# Designing a minibinder for a bacterial CENP-V/GFA domain-containing protein

The target was a bacterial CENP-V/GFA domain-containing protein.

Target sequence: MTAPYTGRCQCGQVRYEIRAEPLTVYACHCRECQRQSASAFGMSMPVPRAAVILLQGTPKQWSRTSDSGREVVCFFCGECGTRLFHNPTRNPQITNIKPGTLDDTRELRAVGNLWIRSAQPWIHCSEETLNYQGQPTPEEYSQLLDKFSLQMPVREE

Starting binder: MKLSKEQTNEFAENILKDFVKELVDAYEEFLKENPEAPDKKSAFKRKLRHLLRVAYYKVYFDLLPNPSEDLEKIYEKHEKELEERLKKLQ

All structures and binding outcomes described here were predicted by computation, and none was measured.

## The central helix and the region around target Q93

Step 1 combined Y57→M + L64→K, and the variant ranked lower than the starting design, which remained the incumbent. In binder helix 2, Y57 had rested against target L23, P48 and I94, a nonpolar patch suited to a broad aromatic ring. L64, in the following loop, had only grazed target R90 and N91. The variant could not be placed reliably on the target, so the lost ring, the added charge or both may have been responsible.

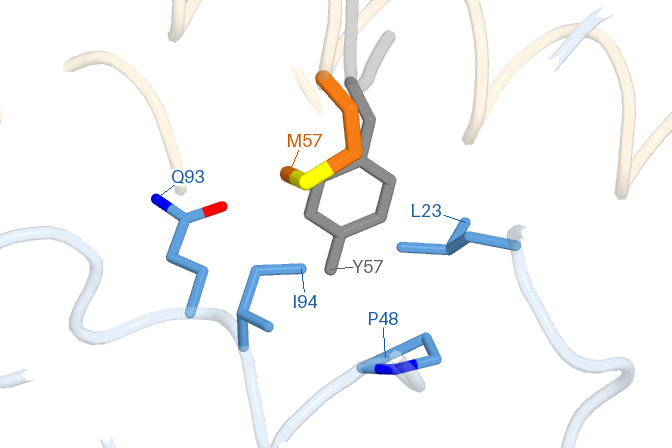
Y57→M is shown with the old side chain in gray, the new one in orange and target L23, P48, Q93 and I94 in blue. Here and below, any dashes link polar atoms that lie close in one sampled model; the text counts only contacts that most of the models share.

In step 2, Y57→G + L64→K, predicted affinity decreased sharply. Again no dependable binding arrangement emerged. The variant differed from the previous one only at position 57, which suggests that methionine had retained some of the ring's usefulness. Glycine offers no side chain to cover the patch and also tends to destabilize helices.

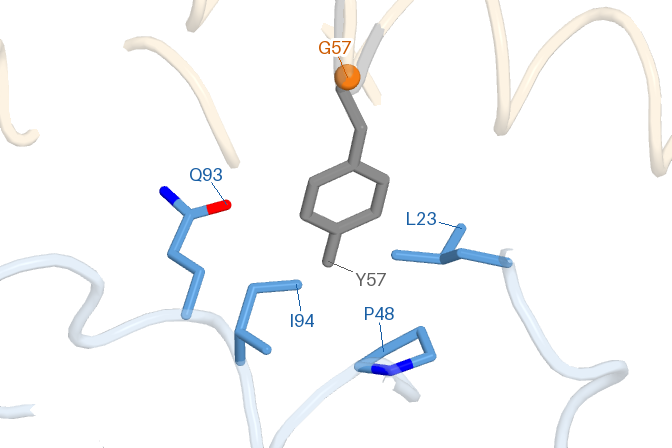
The Y57→G variant is overlaid on the earlier design's pose, beside target L23, P48, Q93 and I94.

Step 3, E72→N in helix 3, left predicted affinity about the same and was not kept. The glutamate had lain against target Q93, which the shorter asparagine hardly reached, while binder Y57 gained a hydrogen bond to the Q93 backbone. Either these changes offset each other or neither mattered much.

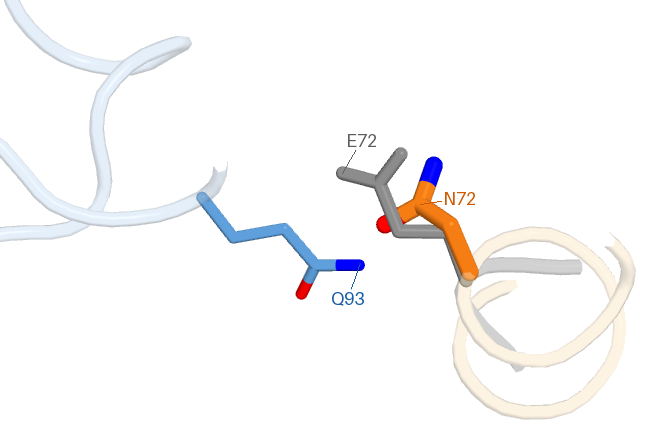
E72→N appears next to target Q93.

The predicted effect of step 4, F61→V, was negative. One helical turn beyond Y57, binder F61 had nestled against target I94, Y141 and L145, and without it the binder's placement became uncertain. Valine is also hydrophobic, but it was probably too short to bridge the target strand carrying I94 and the helix carrying the other residues.

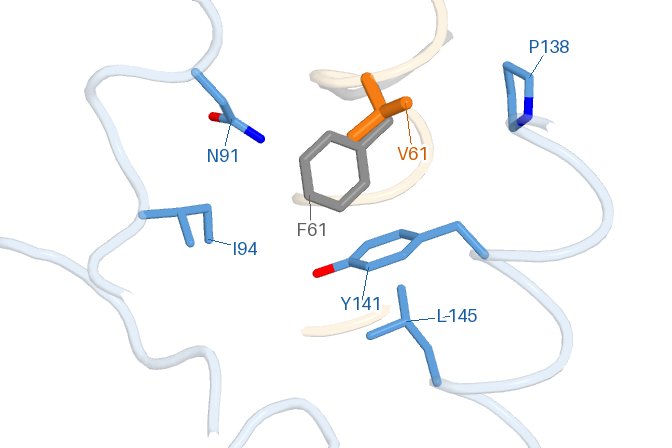
F61→V is shown among target N91, I94, P138, Y141 and L145.

## Along helix 2 and its surroundings

With step 5, H50→Y, predicted affinity increased, and the variant became the incumbent. The histidine in helix 2 had formed a hydrogen bond to target S149 and leaned on M152. Tyrosine gave up that bond but lay against target E21, S149 and M152, and it hydrogen-bonded to the backbone of P22. Its greater reach and terminal hydroxyl apparently let it join separate stretches of the target chain. Elsewhere, binder V54 gained contact with target S149 and binder K58 with target L145, while binder A43 lost touch with target V154.

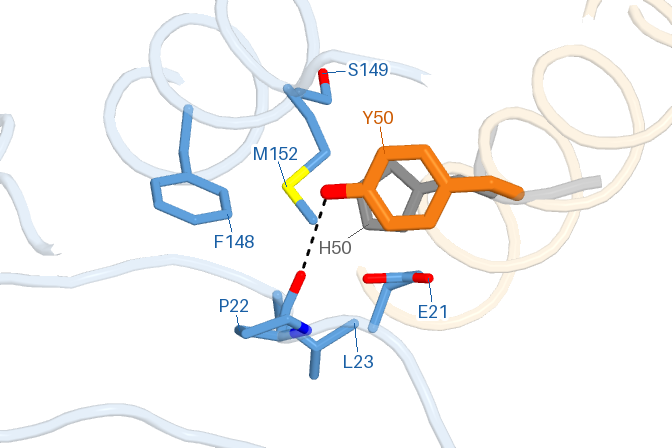
H50→Y is drawn with target E21, P22, L23, F148, S149 and M152.

Step 6, K77→E, ranked level with the incumbent and was set aside. Neither side chain at this helix 3 position made lasting contact with the target, which probably explains why even a charge reversal passed unnoticed.

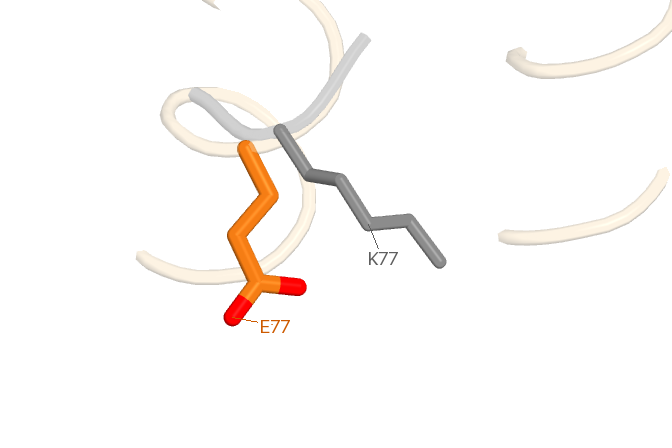
K77→E is shown with no target residue near enough to draw.

Step 7 paired D39→E + L64→T, and its predicted effect was neutral, so the incumbent stood. Position 39, early in helix 2, had no stable partner in either form, and threonine at 64 lost leucine's faint contact with target R90 and N91. Binder F61 and P65 gained contact with target N91 and R90, respectively. In exchange, binder V54 withdrew from target L145 and S149, and binder E72 from target Q93. The gains and losses may have cancelled.

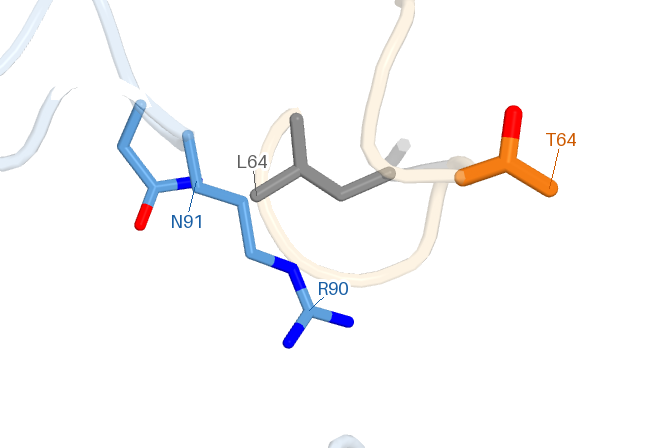
L64→T appears alongside target R90 and N91.

The mutation in step 8, R53→M, was expected to enhance affinity and was carried forward with Y50. The helix 2 arginine had only skimmed target A20 and E21, and methionine made similarly light contact with E21, L23 and P48. Such marginal contacts do not clearly explain the gain, although an uncharged side chain may be more comfortable at the edge of the nonpolar patch.

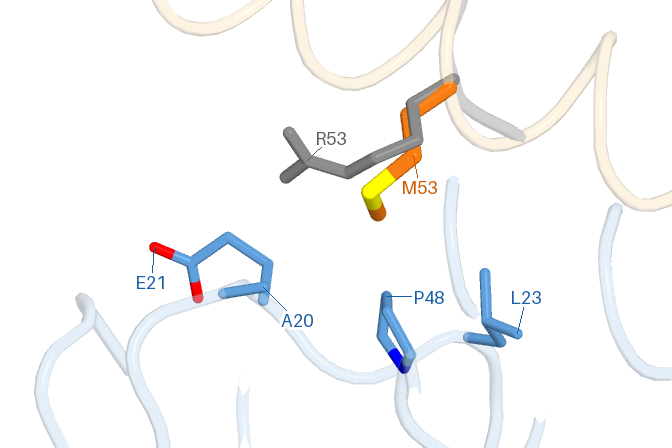
R53→M is shown near target A20, E21, L23 and P48.

## The end of helix 2 and the adjoining loop

Step 9, D62→L + L64→S, ranked higher, and both mutations entered the incumbent. At the end of helix 2, aspartate had scarcely met target P138, whereas leucine settled against P138 and E139. This plausibly added nonpolar contact while removing a negative charge near the target glutamate. In the loop, serine replaced leucine's glancing contacts with a hydrogen bond to target N91. Binder K58 also gained contact with target S142, and binder F61 with target N91. Neither mutation was tried alone, so the credit belongs to the pair.

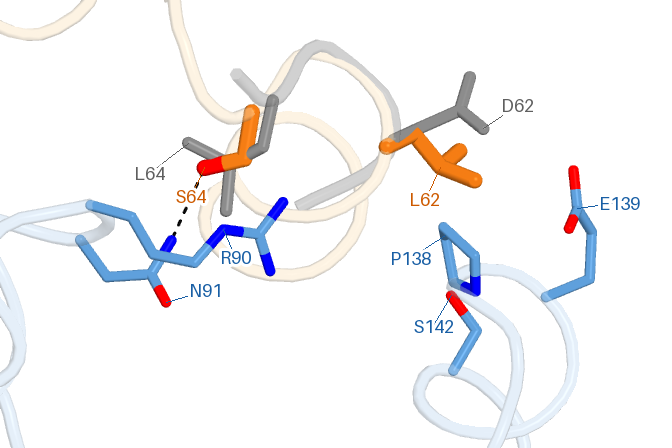
D62→L and L64→S are drawn with target R90, N91, P138, E139 and S142.

Step 10 introduced S64→N + E72→S, with a strongly negative predicted effect. Binder N64 hydrogen-bonded to target R70 in place of N91, while binder S72 touched target P92 and hydrogen-bonded to Q93, against which the glutamate had simply rested. The whole binder shifted. Its Y50 gained contact with target P22 and L23, and its M53 with L23, but its K47 lost hydrogen bonds to the backbone of target S149 and M152, and its V54 left S149. New local bonds apparently could not repay the loss of anchoring farther along the helix.

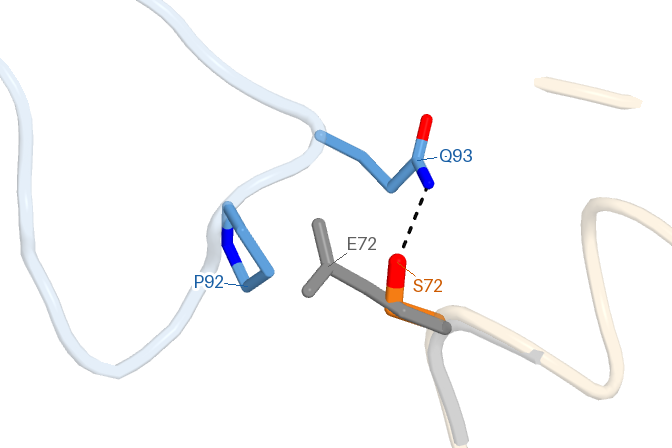
E72→S is shown beside target P92 and Q93, with the old binder superimposed on the new pose.

## Peripheral positions and the aromatic face

Step 11, K2→D, made no appreciable difference to predicted affinity and was not retained. This residue, in the loop at the binder's amino terminus, did not engage the target consistently with either charge.

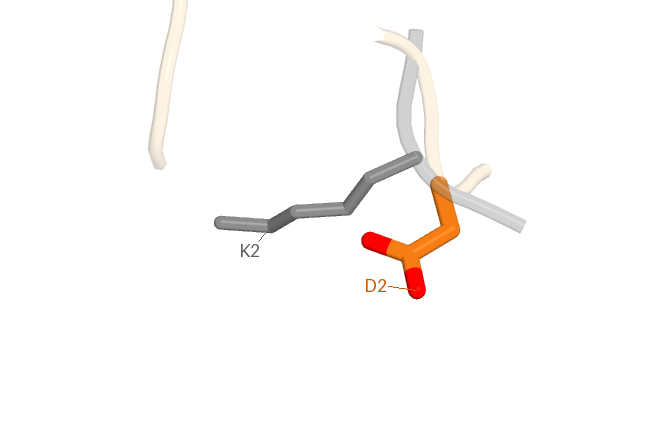
K2→D is pictured with no target residue within drawing range.

Predicted affinity decreased in step 12, A43→P + Y60→F. Both positions lie in helix 2. Proline kept alanine's contacts with target R155 and E156, though it can strain a helix. Y60 had lain against target N91, Q93 and I94 and hydrogen-bonded to the Q93 backbone. Phenylalanine, lacking the hydroxyl, lost that bond and the I94 contact, and a new contact between binder V54 and target L145 did not rescue the variant. The missing hydroxyl is a plausible cause, but the proline may have contributed.

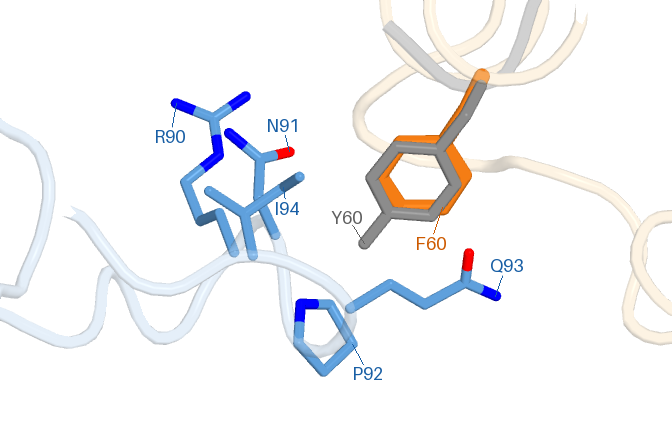
Y60→F is shown against target R90, N91, P92, Q93 and I94.

Step 13, A37→S + K88→A, ranked about equal to the incumbent, which stayed in place. Binder position 37 lies in a loop and position 88 in helix 3, and neither had a persistent target partner before or after mutation.

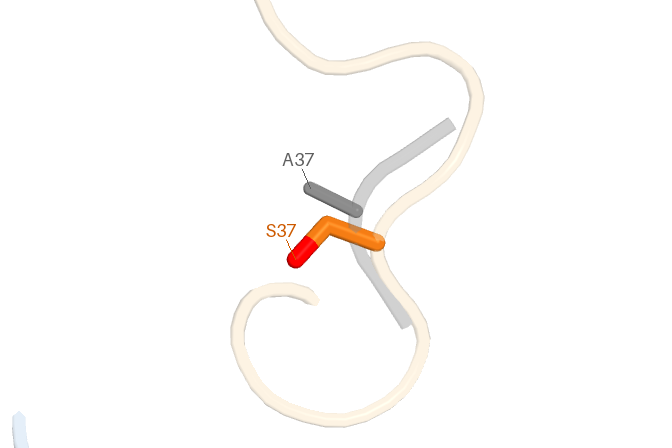
A37→S is shown without target residues, none being close enough.

The pair in step 14, Y50→M + K58→H, was expected to reduce affinity greatly. Methionine has no hydroxyl with which to reproduce the bond from binder Y50 to the target P22 backbone. Binder K58 had stretched along target S142, L145 and D146 and formed a salt bridge with D146, a role ill suited to the shorter, mostly neutral histidine. The variant had no trustworthy placement on the target, and the damage could not be apportioned between these helix 2 mutations.

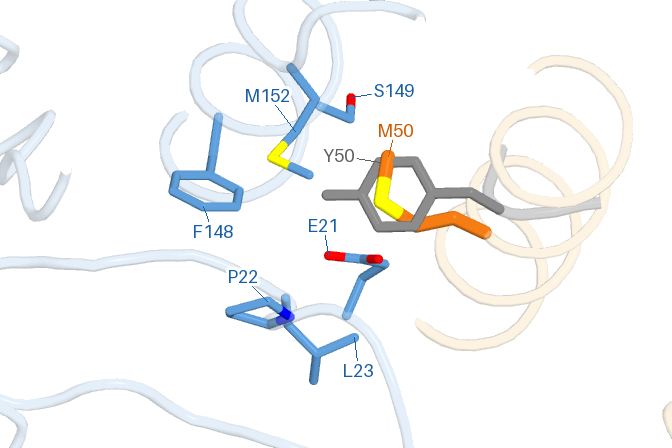
Y50→M appears among target E21, P22, L23, F148, S149 and M152.

## The target Q93 loop and the binder's outer positions

Step 15, E72→L, had a neutral predicted effect and was not adopted. Leucine only brushed target Q93, where glutamate had made fuller contact. Together with the asparagine of step 3, this suggests that position 72 needed neither its charge nor close contact. It also casts suspicion on S64→N in step 10, although serine at 72 was never tested alone.

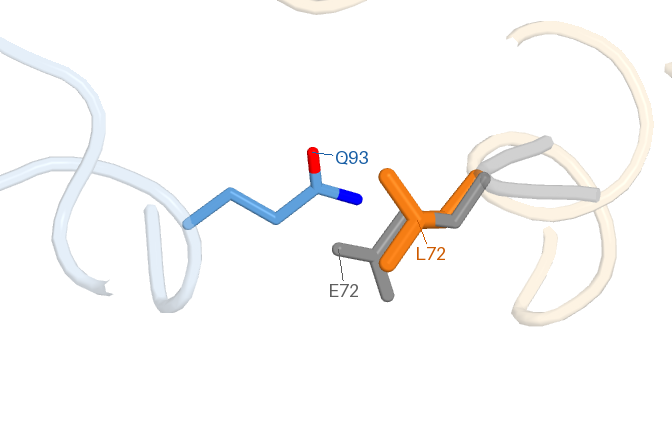
E72→L is drawn beside target Q93.

After step 16, T8→Q + D39→K, predicted affinity was essentially unchanged, and the incumbent remained. Position 8, in helix 1, stayed out of steady contact, while aspartate and lysine at 39 both merely grazed target E156. A positive charge near that glutamate might seem attractive, but the encounter was probably too loose to matter. Binder V54 gained contact with target L145 without evident benefit.

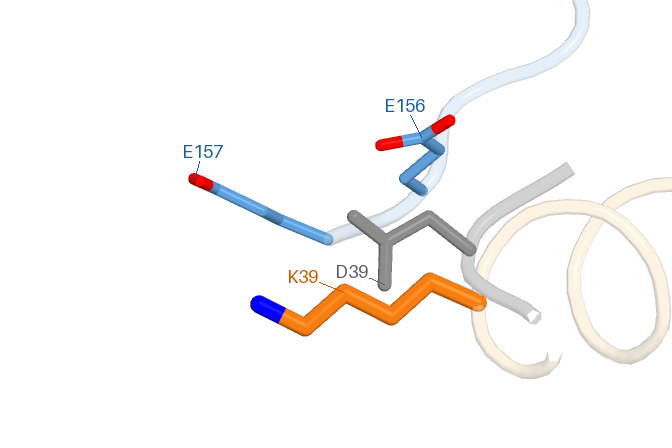
D39→K is shown near target E156 and E157.

Step 17, Y60→H, ranked lower than the incumbent. Histidine still touched target Q93 but lost the backbone hydrogen bond and the contacts with N91 and I94. Its neighbours suffered too: binder Y56 lost both its hydrogen bond and its packing with target Q93, and binder E72 also parted from that residue. New contacts from binder L51, V54 and Y57 to target S149, L145 and Q93, respectively, did not compensate. As step 12 had suggested, this site seemed to need tyrosine's full reach and hydroxyl.

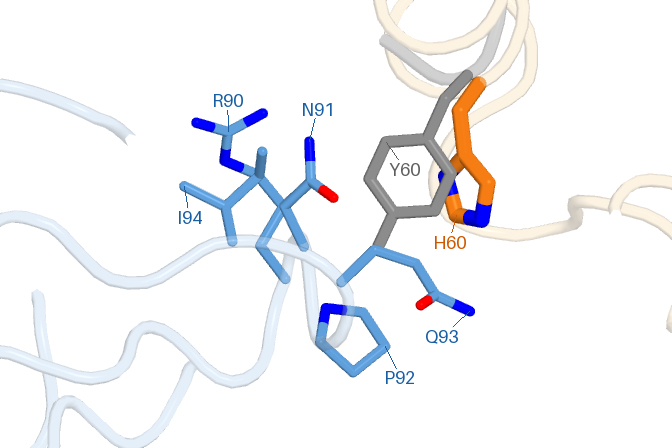
Y60→H is pictured with target R90, N91, P92, Q93 and I94.

Step 18 tested T8→Q alone, and the ranking scarcely moved, so it was not kept. As in step 16, neither threonine nor glutamine at this helix 1 position formed a lasting contact with the target.

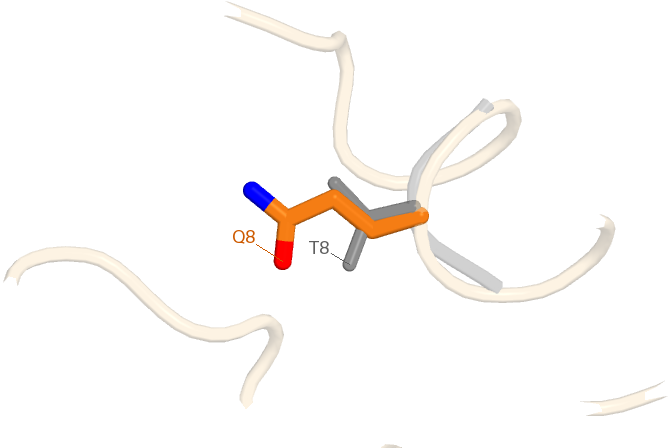
T8→Q is shown with no target residue close enough to include.

## The complete interface

The best design was the incumbent from step 9, carrying H50→Y + R53→M + D62→L + L64→S. It ranked far higher than the starting design, and its interface was predicted with confidence.

Final binder: MKLSKEQTNEFAENILKDFVKELVDAYEEFLKENPEAPDKKSAFKRKLRYLLMVAYYKVYFLLSPNPSEDLEKIYEKHEKELEERLKKLQ

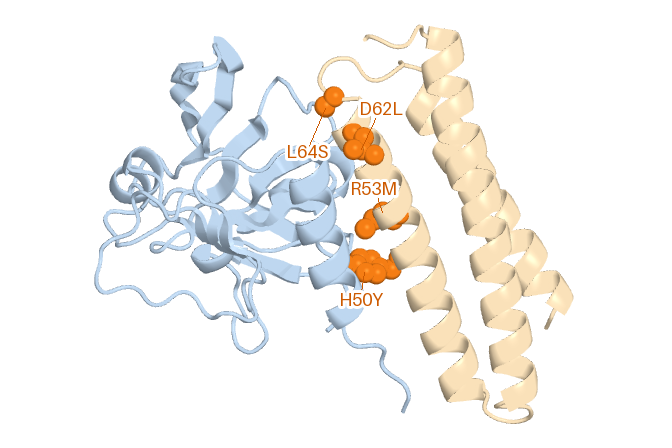
The whole final complex shows the target in pale blue and the binder in pale orange, with side chains that differ from the start as orange spheres.

The predictions favor a binder that presents large aromatic side chains along helix 2. Binder Y57 covered target L23, P48 and I94, while binder F61 linked target I94 to Y141 and L145. At binder positions 50 and 60, tyrosine was preferred, probably because it combines broad contact with a hydrogen bond to the target backbone, at P22 and Q93 respectively.

Polar contacts framed these rings. Binder K47 bonded to the backbone of target S149 and M152, binder Y56 to target Q93, and binder K58 to target D146, although none was mutated in isolation. At the edges, the predictions favor methionine over arginine at binder position 53, and nonpolar L62 by target P138 together with small, polar S64 by target N91.

The mutations tried at binder positions 2, 8, 37, 39, 77 and 88 offered little, as did single mutations at 72. The predictions argue against shrinking the aromatic side chains, removing Y50 and K58 together, or accepting new local hydrogen bonds at the price of pulling binder K47 off the target backbone.